# Designing a nanobody against (R)-mandelonitrile lyase

The target is (R)-mandelonitrile lyase, an enzyme that splits mandelonitrile into benzaldehyde and hydrogen cyanide.

Target sequence: MWASNGDINASGGLVTFEPGARSAWHTHPYGQYLMVTSGVGLIQEWGKPIREIHPGDVVWCPPDVKHWHGASPATAMTHLAVTGTVDGKNAEWLEKVTDDQYNDR

Starting nanobody: QVQLQESGGGLVQPGGSLRLSCAASGFPISSSAMSWVRQAPGEGREWVSDITSINGATFYADSVKGRFTIARDNVKNTLYLLMDSLKSDDTAVYYCARIPPLDGSEQEDPYVHWGQGTQVTVSS

Here is the predicted structure of the unmutated complex.
Amino acid sequence: MWASNGDINASGGLVTFEPGARSAWHTHPYGQYLMVTSGVGLIQEWGKPIREIHPGDVVWCPPDVKHWHGASPATAMTHLAVTGTVDGKNAEWLEKVTDDQYNDR
Amino acid sequence: QVQLQESGGGLVQPGGSLRLSCAASGFPISSSAMSWVRQAPGEGREWVSDITSINGATFYADSVKGRFTIARDNVKNTLYLLMDSLKSDDTAVYYCARIPPLDGSEQEDPYVHWGQGTQVTVSS
């Protein structure tokens, strides 16, 4: 993991979700790239259907798009996140993703 | 101390309009994401709308999209919900809620402060 610095305005992290686990709905005001390294992930932008994401996939999460991501019900999922970060801020967390929302596939 | 106080509810006929207000104290309203959440009698809480702090992006539940508008006034430190084309299904107690900036990606309950609620009743 790394924090942003004065030359690269992005932080990085490796994140693992257990099967069925997922983030809250959130935005990245400065954008985020995700690169799946293992497992089967799920991602959903508000107003769009849930998509599967697989190892080797690179996903761009544009600024101010409400979304969530997590693991499928059957497998854990690990991804690298490279997130635009200004003054230590890279996300705005919103409400929980409900079980009904998660299972609407 | 953080306080949120909703007002502006009332009895209105179908097709009518209301403007709900949420007066905030103890924090700048621009410093946190804010939400409107409602609860109809005998039902769980239903998320209605969000506004983000950094860029002011707004999001709406499908049931209210196109009819409701969330807005904030940073000078008055007040959050608003403008409700048009009201339907009987919109009858509920409406709450504003604060989602403070946190350090984690997963959270049990992001809403840390709630107002007392304001009743909206839509009936003919």

The site centres on a target strand running through Glu92, Trp93, Leu94 and Glu95, with nearby loops carrying Pro29, Trp46, Asp64, Lys66 and Lys89. At the start, the binder's CDR2 reaches target Asp64, Lys66 and Glu92, its CDR3 lies along Trp93 to Lys96, and its framework meets Trp46 and Glu95.

Every structure and binding outcome here is computed rather than measured. Residues are numbered sequentially along each chain, without an antibody scheme. Mutations are always in the binder, and each candidate is built from and compared with the working design, the best so far.

## Gln107Trp

Q: Does Gln107Trp leave binding unchanged?

A: Yes, predicted binding is about the same. In CDR3, Gln107 only grazes target Lys96, whereas the tryptophan rests against target Arg22. Aromatic rings often pair well with arginine, but this contact brings no clear benefit, and the starting nanobody remains the working design.

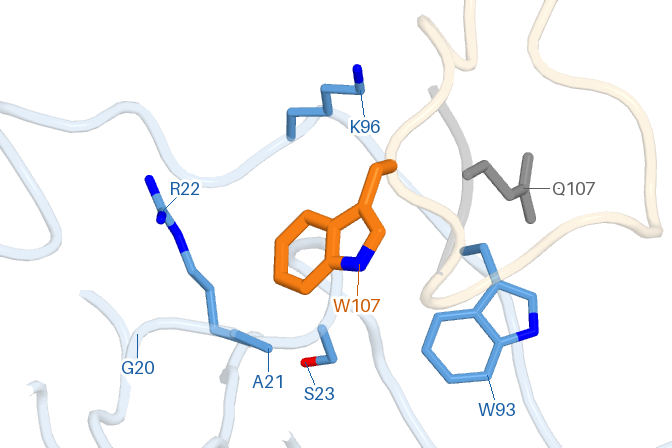
Gln107Trp, with the old side chain in gray, the new one in orange and target Gly20, Ala21, Arg22, Ser23, Trp93 and Lys96 in blue. The close-ups each come from a single predicted structure, whose polar contacts are dashed; only those that persist from model to model count as bonds in the text.

## Phe59Val and Tyr111Asp

Q: Does Phe59Val with Tyr111Asp favour or disfavour binding?

A: The pair is predicted to do neither. In CDR2, Phe59 lies against target Thr27, Lys66 and Leu94; valine keeps Lys66 and trades the others for Trp46. In CDR3, Tyr111 skims target Glu95, while aspartate finds no lasting partner. New contacts elsewhere, including binder Leu102 and Glu106 against target Trp93, may offset the losses. Neither mutation is kept.

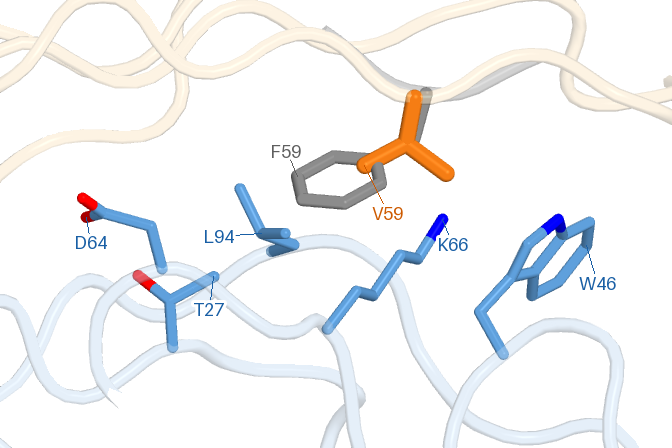
Phe59Val beside target Thr27, Trp46, Asp64, Lys66 and Leu94.

## Asp50Arg and Ser53Asn

Q: Do Asp50Arg and Ser53Asn improve recognition of the target?

A: No, predicted recognition worsens greatly. In CDR2, Asp50 forms a salt bridge with target Lys66, and Ser53 hydrogen-bonds to target Glu92. The candidate cannot be placed reliably, so its contacts are unknown. Arginine facing a lysine plausibly turns attraction into repulsion, though Ser53Asn may contribute. Both are dropped.

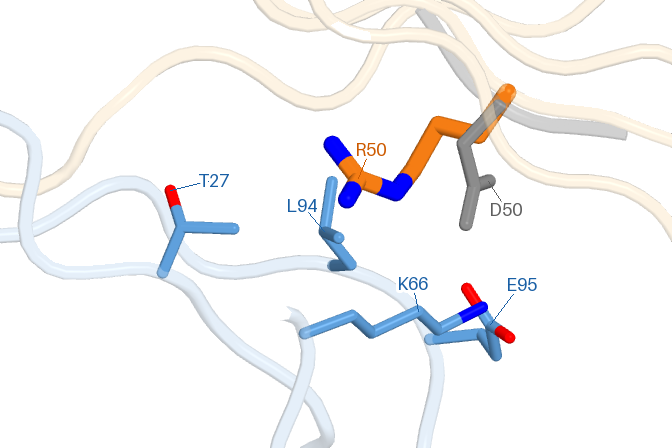
Asp50Arg laid onto the working design's pose, with target Thr27, Lys66, Leu94 and Glu95.

## Ser105Asn

Q: What does Ser105Asn do to binding?

A: Nothing notable; modelled binding holds steady. Ser105 in CDR3 sits against target Trp93, while asparagine lightly brushes target Val15, Phe17, Ser23 and Trp93. Either small polar side chain seems acceptable, and serine stays.

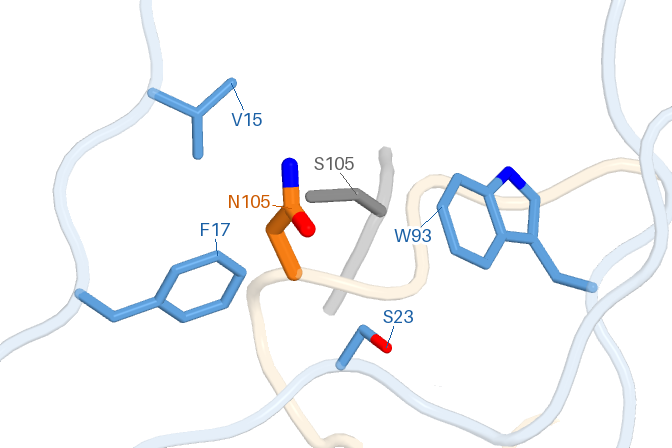
Ser105Asn among target Val15, Phe17, Ser23 and Trp93.

## Asp50Tyr and Ile54Gln

Q: Do Asp50Tyr and Ile54Gln leave binding unchanged?

A: No, computed binding drops sharply, and no trustworthy complex emerges. Tyrosine cannot reproduce the salt bridge from Asp50 to target Lys66. Glutamine puts a polar group where Ile54 nestles against target Pro29, Lys89 and Glu92. Either change could be responsible, and neither is carried forward.

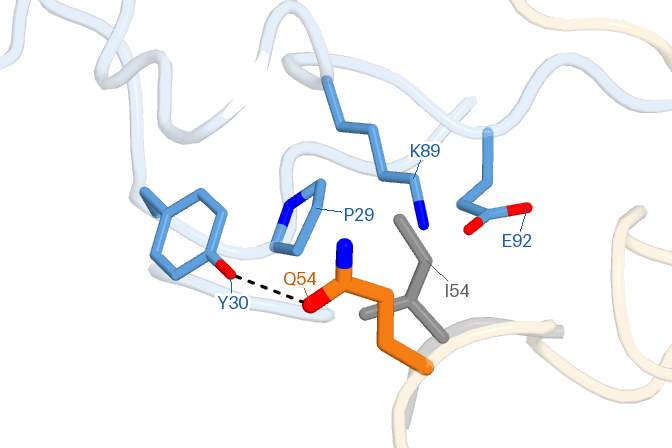
Ile54Gln near target Pro29, Tyr30, Lys89 and Glu92.

## Ile99Tyr

Q: Does Ile99Tyr favour or disfavour binding to the target?

A: It strongly favours predicted binding. Ile99 in CDR3 touches only target Leu94. Tyrosine keeps that contact, extends over target Glu95 and hydrogen-bonds to both its backbone and side chain. Binder Leu102 also settles against target Lys89 and Glu92, while binder Ile54 loses its packing there. The larger side chain probably covers the central strand more fully. Tyr99 joins the working design.

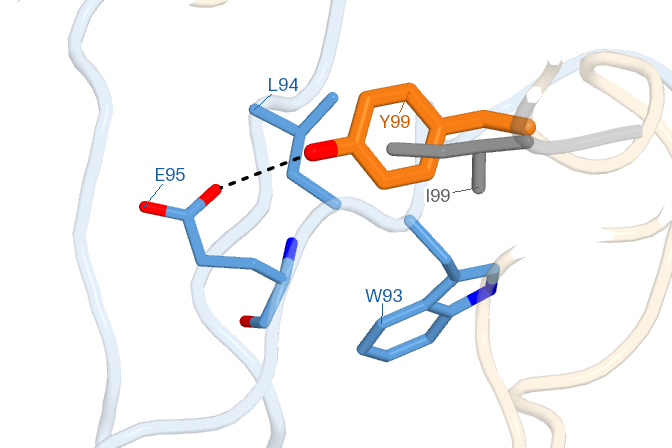
Ile99Tyr alongside target Trp93, Leu94 and Glu95.

## Gly104Val and Glu106Tyr

Q: Do Gly104Val and Glu106Tyr confer better recognition?

A: No, modelled recognition is far worse. Glu106 in CDR3 hydrogen-bonds to the backbone of target Ala24 and leans on Ala24 and Trp93, but tyrosine holds no stable contact. Binder position 104 only grazes Trp93 either way. The lost glutamate contacts are a plausible cause, although valine could also distort the loop. New hydrogen bonds from binder Asp103 to target Asn90 and Ala91 do not compensate, and the pair is discarded.

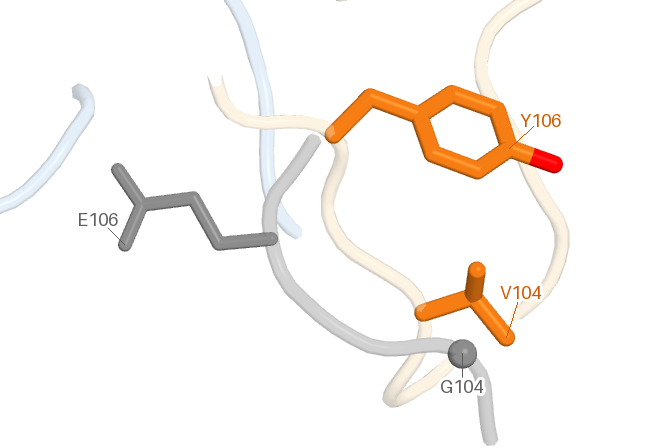
Glu106Tyr and Gly104Val, with the earlier binder laid onto the candidate's pose.

## Asn55Arg

Q: What does Asn55Arg do to binding?

A: It weakens predicted binding. Asn55 in CDR2 touches and hydrogen-bonds to target Asp64. Arginine makes a salt bridge there, contacts target Pro63 and hydrogen-bonds to the backbone of target Pro29. These contacts look attractive and do not explain the decline; immobilising a long, charged side chain may cost more than it returns. Asparagine stays.

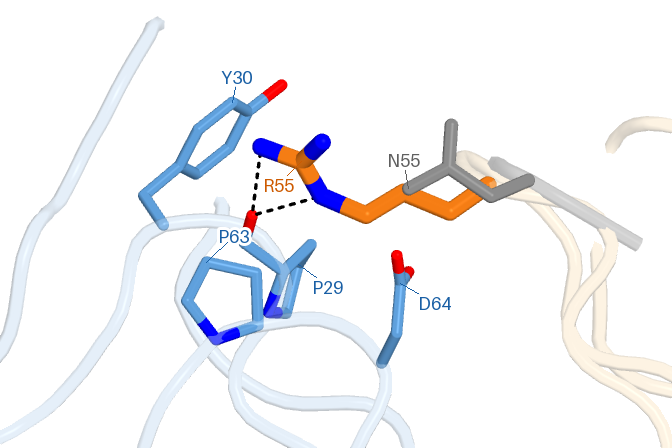
Asn55Arg with target Pro29, Tyr30, Pro63 and Asp64.

## Ala33Pro and Asp103Pro

Q: Do Ala33Pro and Asp103Pro leave binding unchanged?

A: No, computed binding goes up. In CDR1, Ala33 hardly reaches target Glu92 and Leu94, whereas proline presses against both. In CDR3, Asp103 skims target Gly88 and Lys89, whereas proline rests on Lys89. Closer packing and stiffer loops may outweigh a hydrogen bond lost between binder Ser53 and target Glu92. The credit cannot be divided, and both prolines enter the working design.

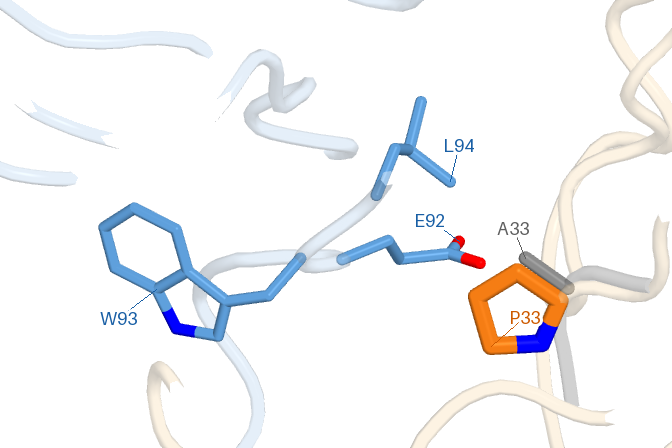
Ala33Pro beside target Glu92, Trp93 and Leu94.

## Ala57Val

Q: Is Ala57Val favourable or unfavourable for binding?

A: It is predicted to be favourable. Both side chains at this CDR2 position lie against target Asp64, and valine may fill the space better. Among the accompanying shifts, binder Phe59 gains contact with target Trp46 and binder Pro110 with target Lys96, while binder Tyr60 loses its backbone hydrogen bond to Trp46. Val57 is kept.

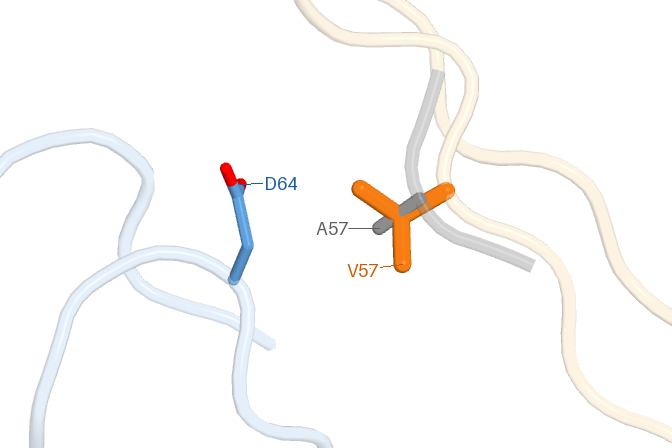
Ala57Val next to target Asp64.

## Tyr99Leu

Q: Does Tyr99Leu confer improved recognition of the target?

A: No, predicted recognition worsens. Like the original isoleucine, leucine reaches target Leu94 but lacks tyrosine's packing and hydrogen bonds with Glu95. Hydrophobic contact with Leu94 alone appears to be worth less, and Tyr99 stays.

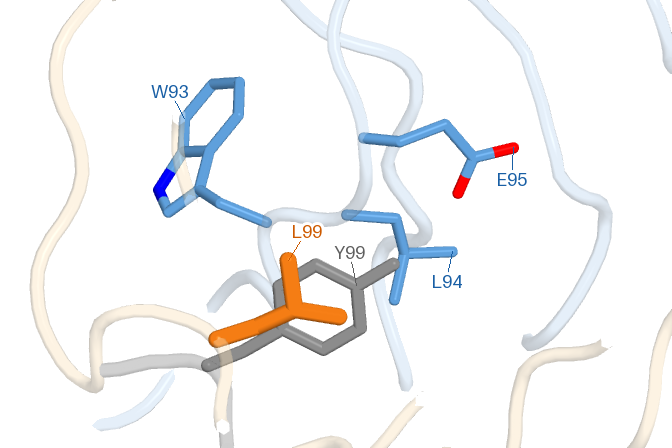
Tyr99Leu with target Trp93, Leu94 and Glu95.

## Tyr99Phe

Q: What does Tyr99Phe do to binding?

A: Very little; computed binding holds steady. Phenylalanine still covers target Leu94 and Glu95, but without a hydroxyl it loses the hydrogen bonds. Set beside isoleucine and leucine, this suggests that the aromatic ring supplies most of the benefit. The working design retains tyrosine.

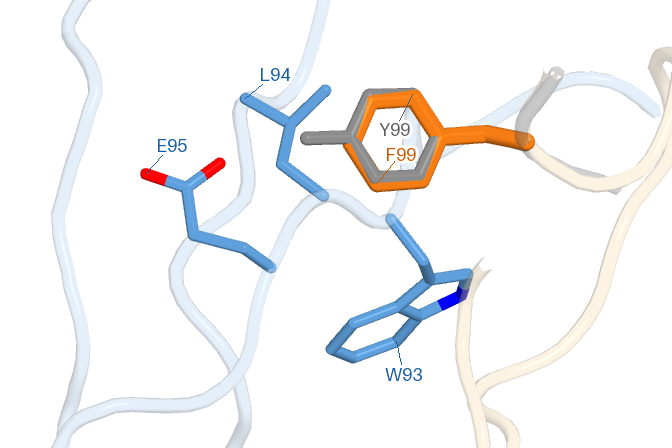
Tyr99Phe with target Trp93, Leu94 and Glu95.

## Thr52Tyr and Pro103Asp

Q: Is binding unchanged by Thr52Tyr and Pro103Asp?

A: No, predicted binding falls steeply, and the binder's placement becomes uncertain. Thr52 in CDR2 lightly touches target Thr27 and Glu92, while Pro103 rests on target Lys89. Earlier working designs accommodate Asp103, so crowding by the tyrosine is the likelier cause, though it is not tested alone. Both mutations are set aside.

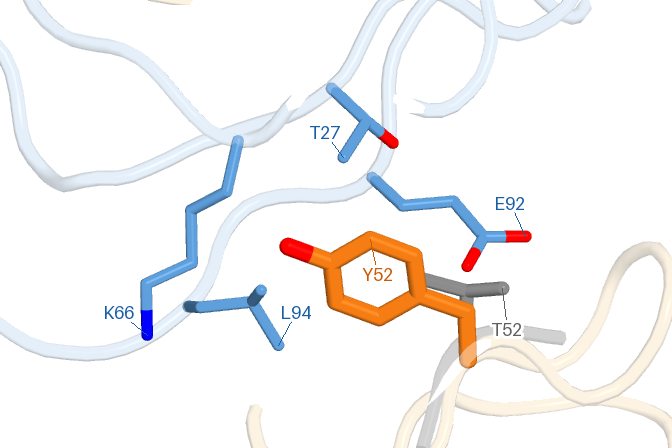
Thr52Tyr among target Thr27, Lys66, Glu92 and Leu94.

## Pro33Lys and Tyr99Met

Q: Do Pro33Lys and Tyr99Met favour or disfavour binding?

A: They strongly disfavour modelled binding, leaving no dependable structure to inspect. In the working design, Pro33 and Tyr99 together cover target Glu92, Leu94 and Glu95. Lysine may be too long and charged to sit beside Leu94, and methionine removes the aromatic ring. Neither is kept.

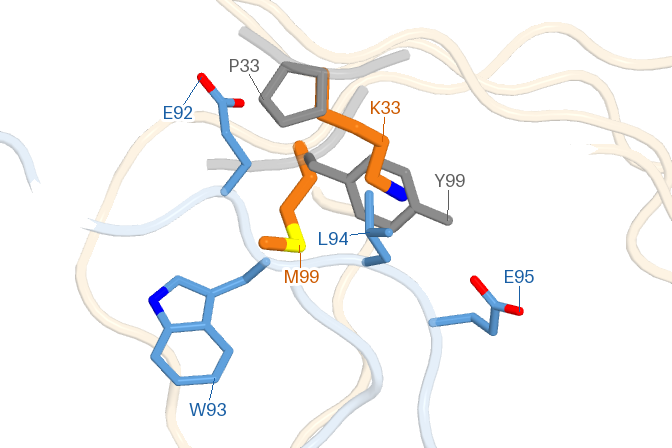
Tyr99Met and Pro33Lys along target Glu92, Trp93, Leu94 and Glu95.

## Pro33Tyr and Ser105Ile

Q: Do Pro33Tyr and Ser105Ile improve recognition?

A: No, recognition is expected to be much poorer, and no convincing binding arrangement appears. Pro33 fits against target Glu92 and Leu94, whereas Ser105 now only brushes target Trp93. As with lysine, position 33 may lack room for tyrosine, but both candidates carry a second mutation that could contribute. The working design is unchanged.

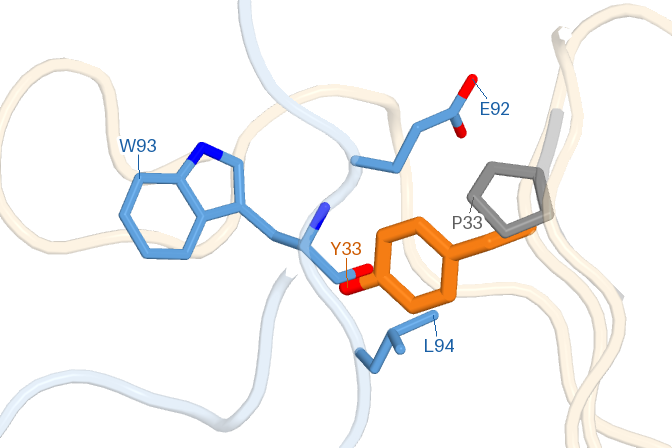
Pro33Tyr beside target Glu92, Trp93 and Leu94.

## Leu102Trp

Q: What does Leu102Trp do to binding?

A: It greatly weakens predicted binding. Leu102 in CDR3 spans target Lys89 and Glu92. Tryptophan leaves Glu92 and lies along the target loop at Gly88, Lys89 and Asn90. Binder Pro103 and Pro110 also lose their packing against target Lys89 and Lys96, respectively, suggesting that the bulky ring unsettles CDR3. Leucine stays.

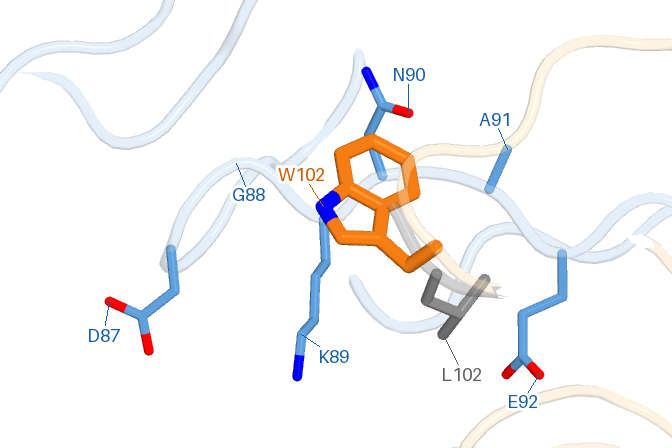
Leu102Trp beside the target segment from Asp87 to Glu92.

## Gly104Asn and Tyr111His

Q: Do Gly104Asn and Tyr111His leave binding unchanged?

A: No, computed binding goes down. Binder position 104 still grazes target Trp93, and histidine loses Tyr111's faint contact with target Glu95. Binder Tyr99 loses its hydrogen bonds to Glu95, but Tyr99Phe suggests those are dispensable, so the contacts explain little. The loop may prefer glycine at 104. Neither mutation is adopted.

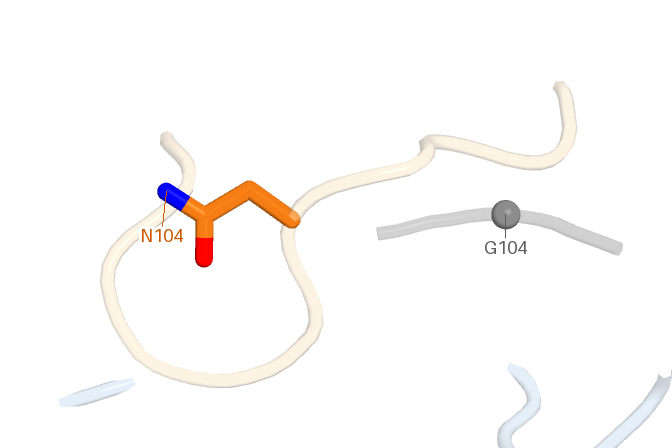
Gly104Asn, with the earlier binder laid onto the candidate's pose.

## Ala33Pro, Ala57Val, Ile99Tyr and Asp103Pro together

The best design overall carries these four mutations. It is predicted to bind far better than the starting nanobody, and its interface is modelled with confidence.

Final sequence: QVQLQESGGGLVQPGGSLRLSCAASGFPISSSPMSWVRQAPGEGREWVSDITSINGVTFYADSVKGRFTIARDNVKNTLYLLMDSLKSDDTAVYYCARYPPLPGSEQEDPYVHWGQGTQVTVSS

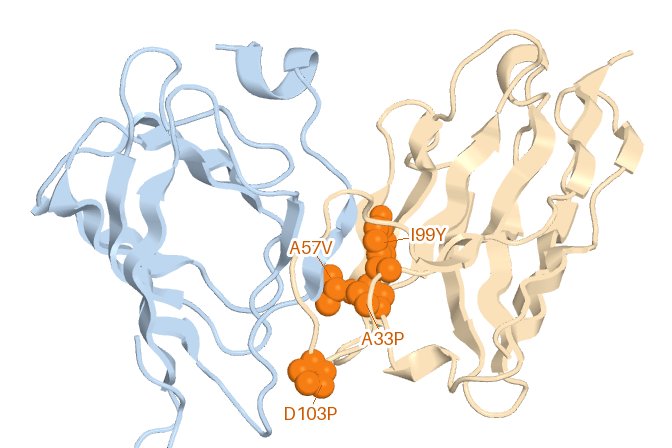
The final complex, with the target in pale blue, the binder in pale orange and the side chains that differ from the start as orange spheres.

## What this target wants from a binder

The predictions favour close coverage of the target strand from Glu92 to Glu95. The clearest preference is an aromatic ring at binder position 99, where tyrosine and phenylalanine do about equally well. Around it, they favour modestly sized nonpolar side chains: Leu102 against target Lys89 and Glu92, Val57 against target Asp64, and the jointly introduced Pro33 and Pro103.

The favoured design also keeps polar partners for the target's loops: binder Asp50 for Lys66, binder Asn55 for Asp64 and binder Glu106 for the Ala24 backbone. Of these, only Asn55 is tested alone. The backbones of binder Ser53 and Ile54 hydrogen-bond to target Glu92, and binder Trp47 and Phe59 cover target Trp46.

The predictions argue against leucine or isoleucine at binder position 99, tryptophan at 102 and arginine at 55, despite its salt bridge. More tentatively, because the evidence comes from paired mutations, they discourage large side chains at 33 and 52 and replacing Asp50, Gly104 or Glu106.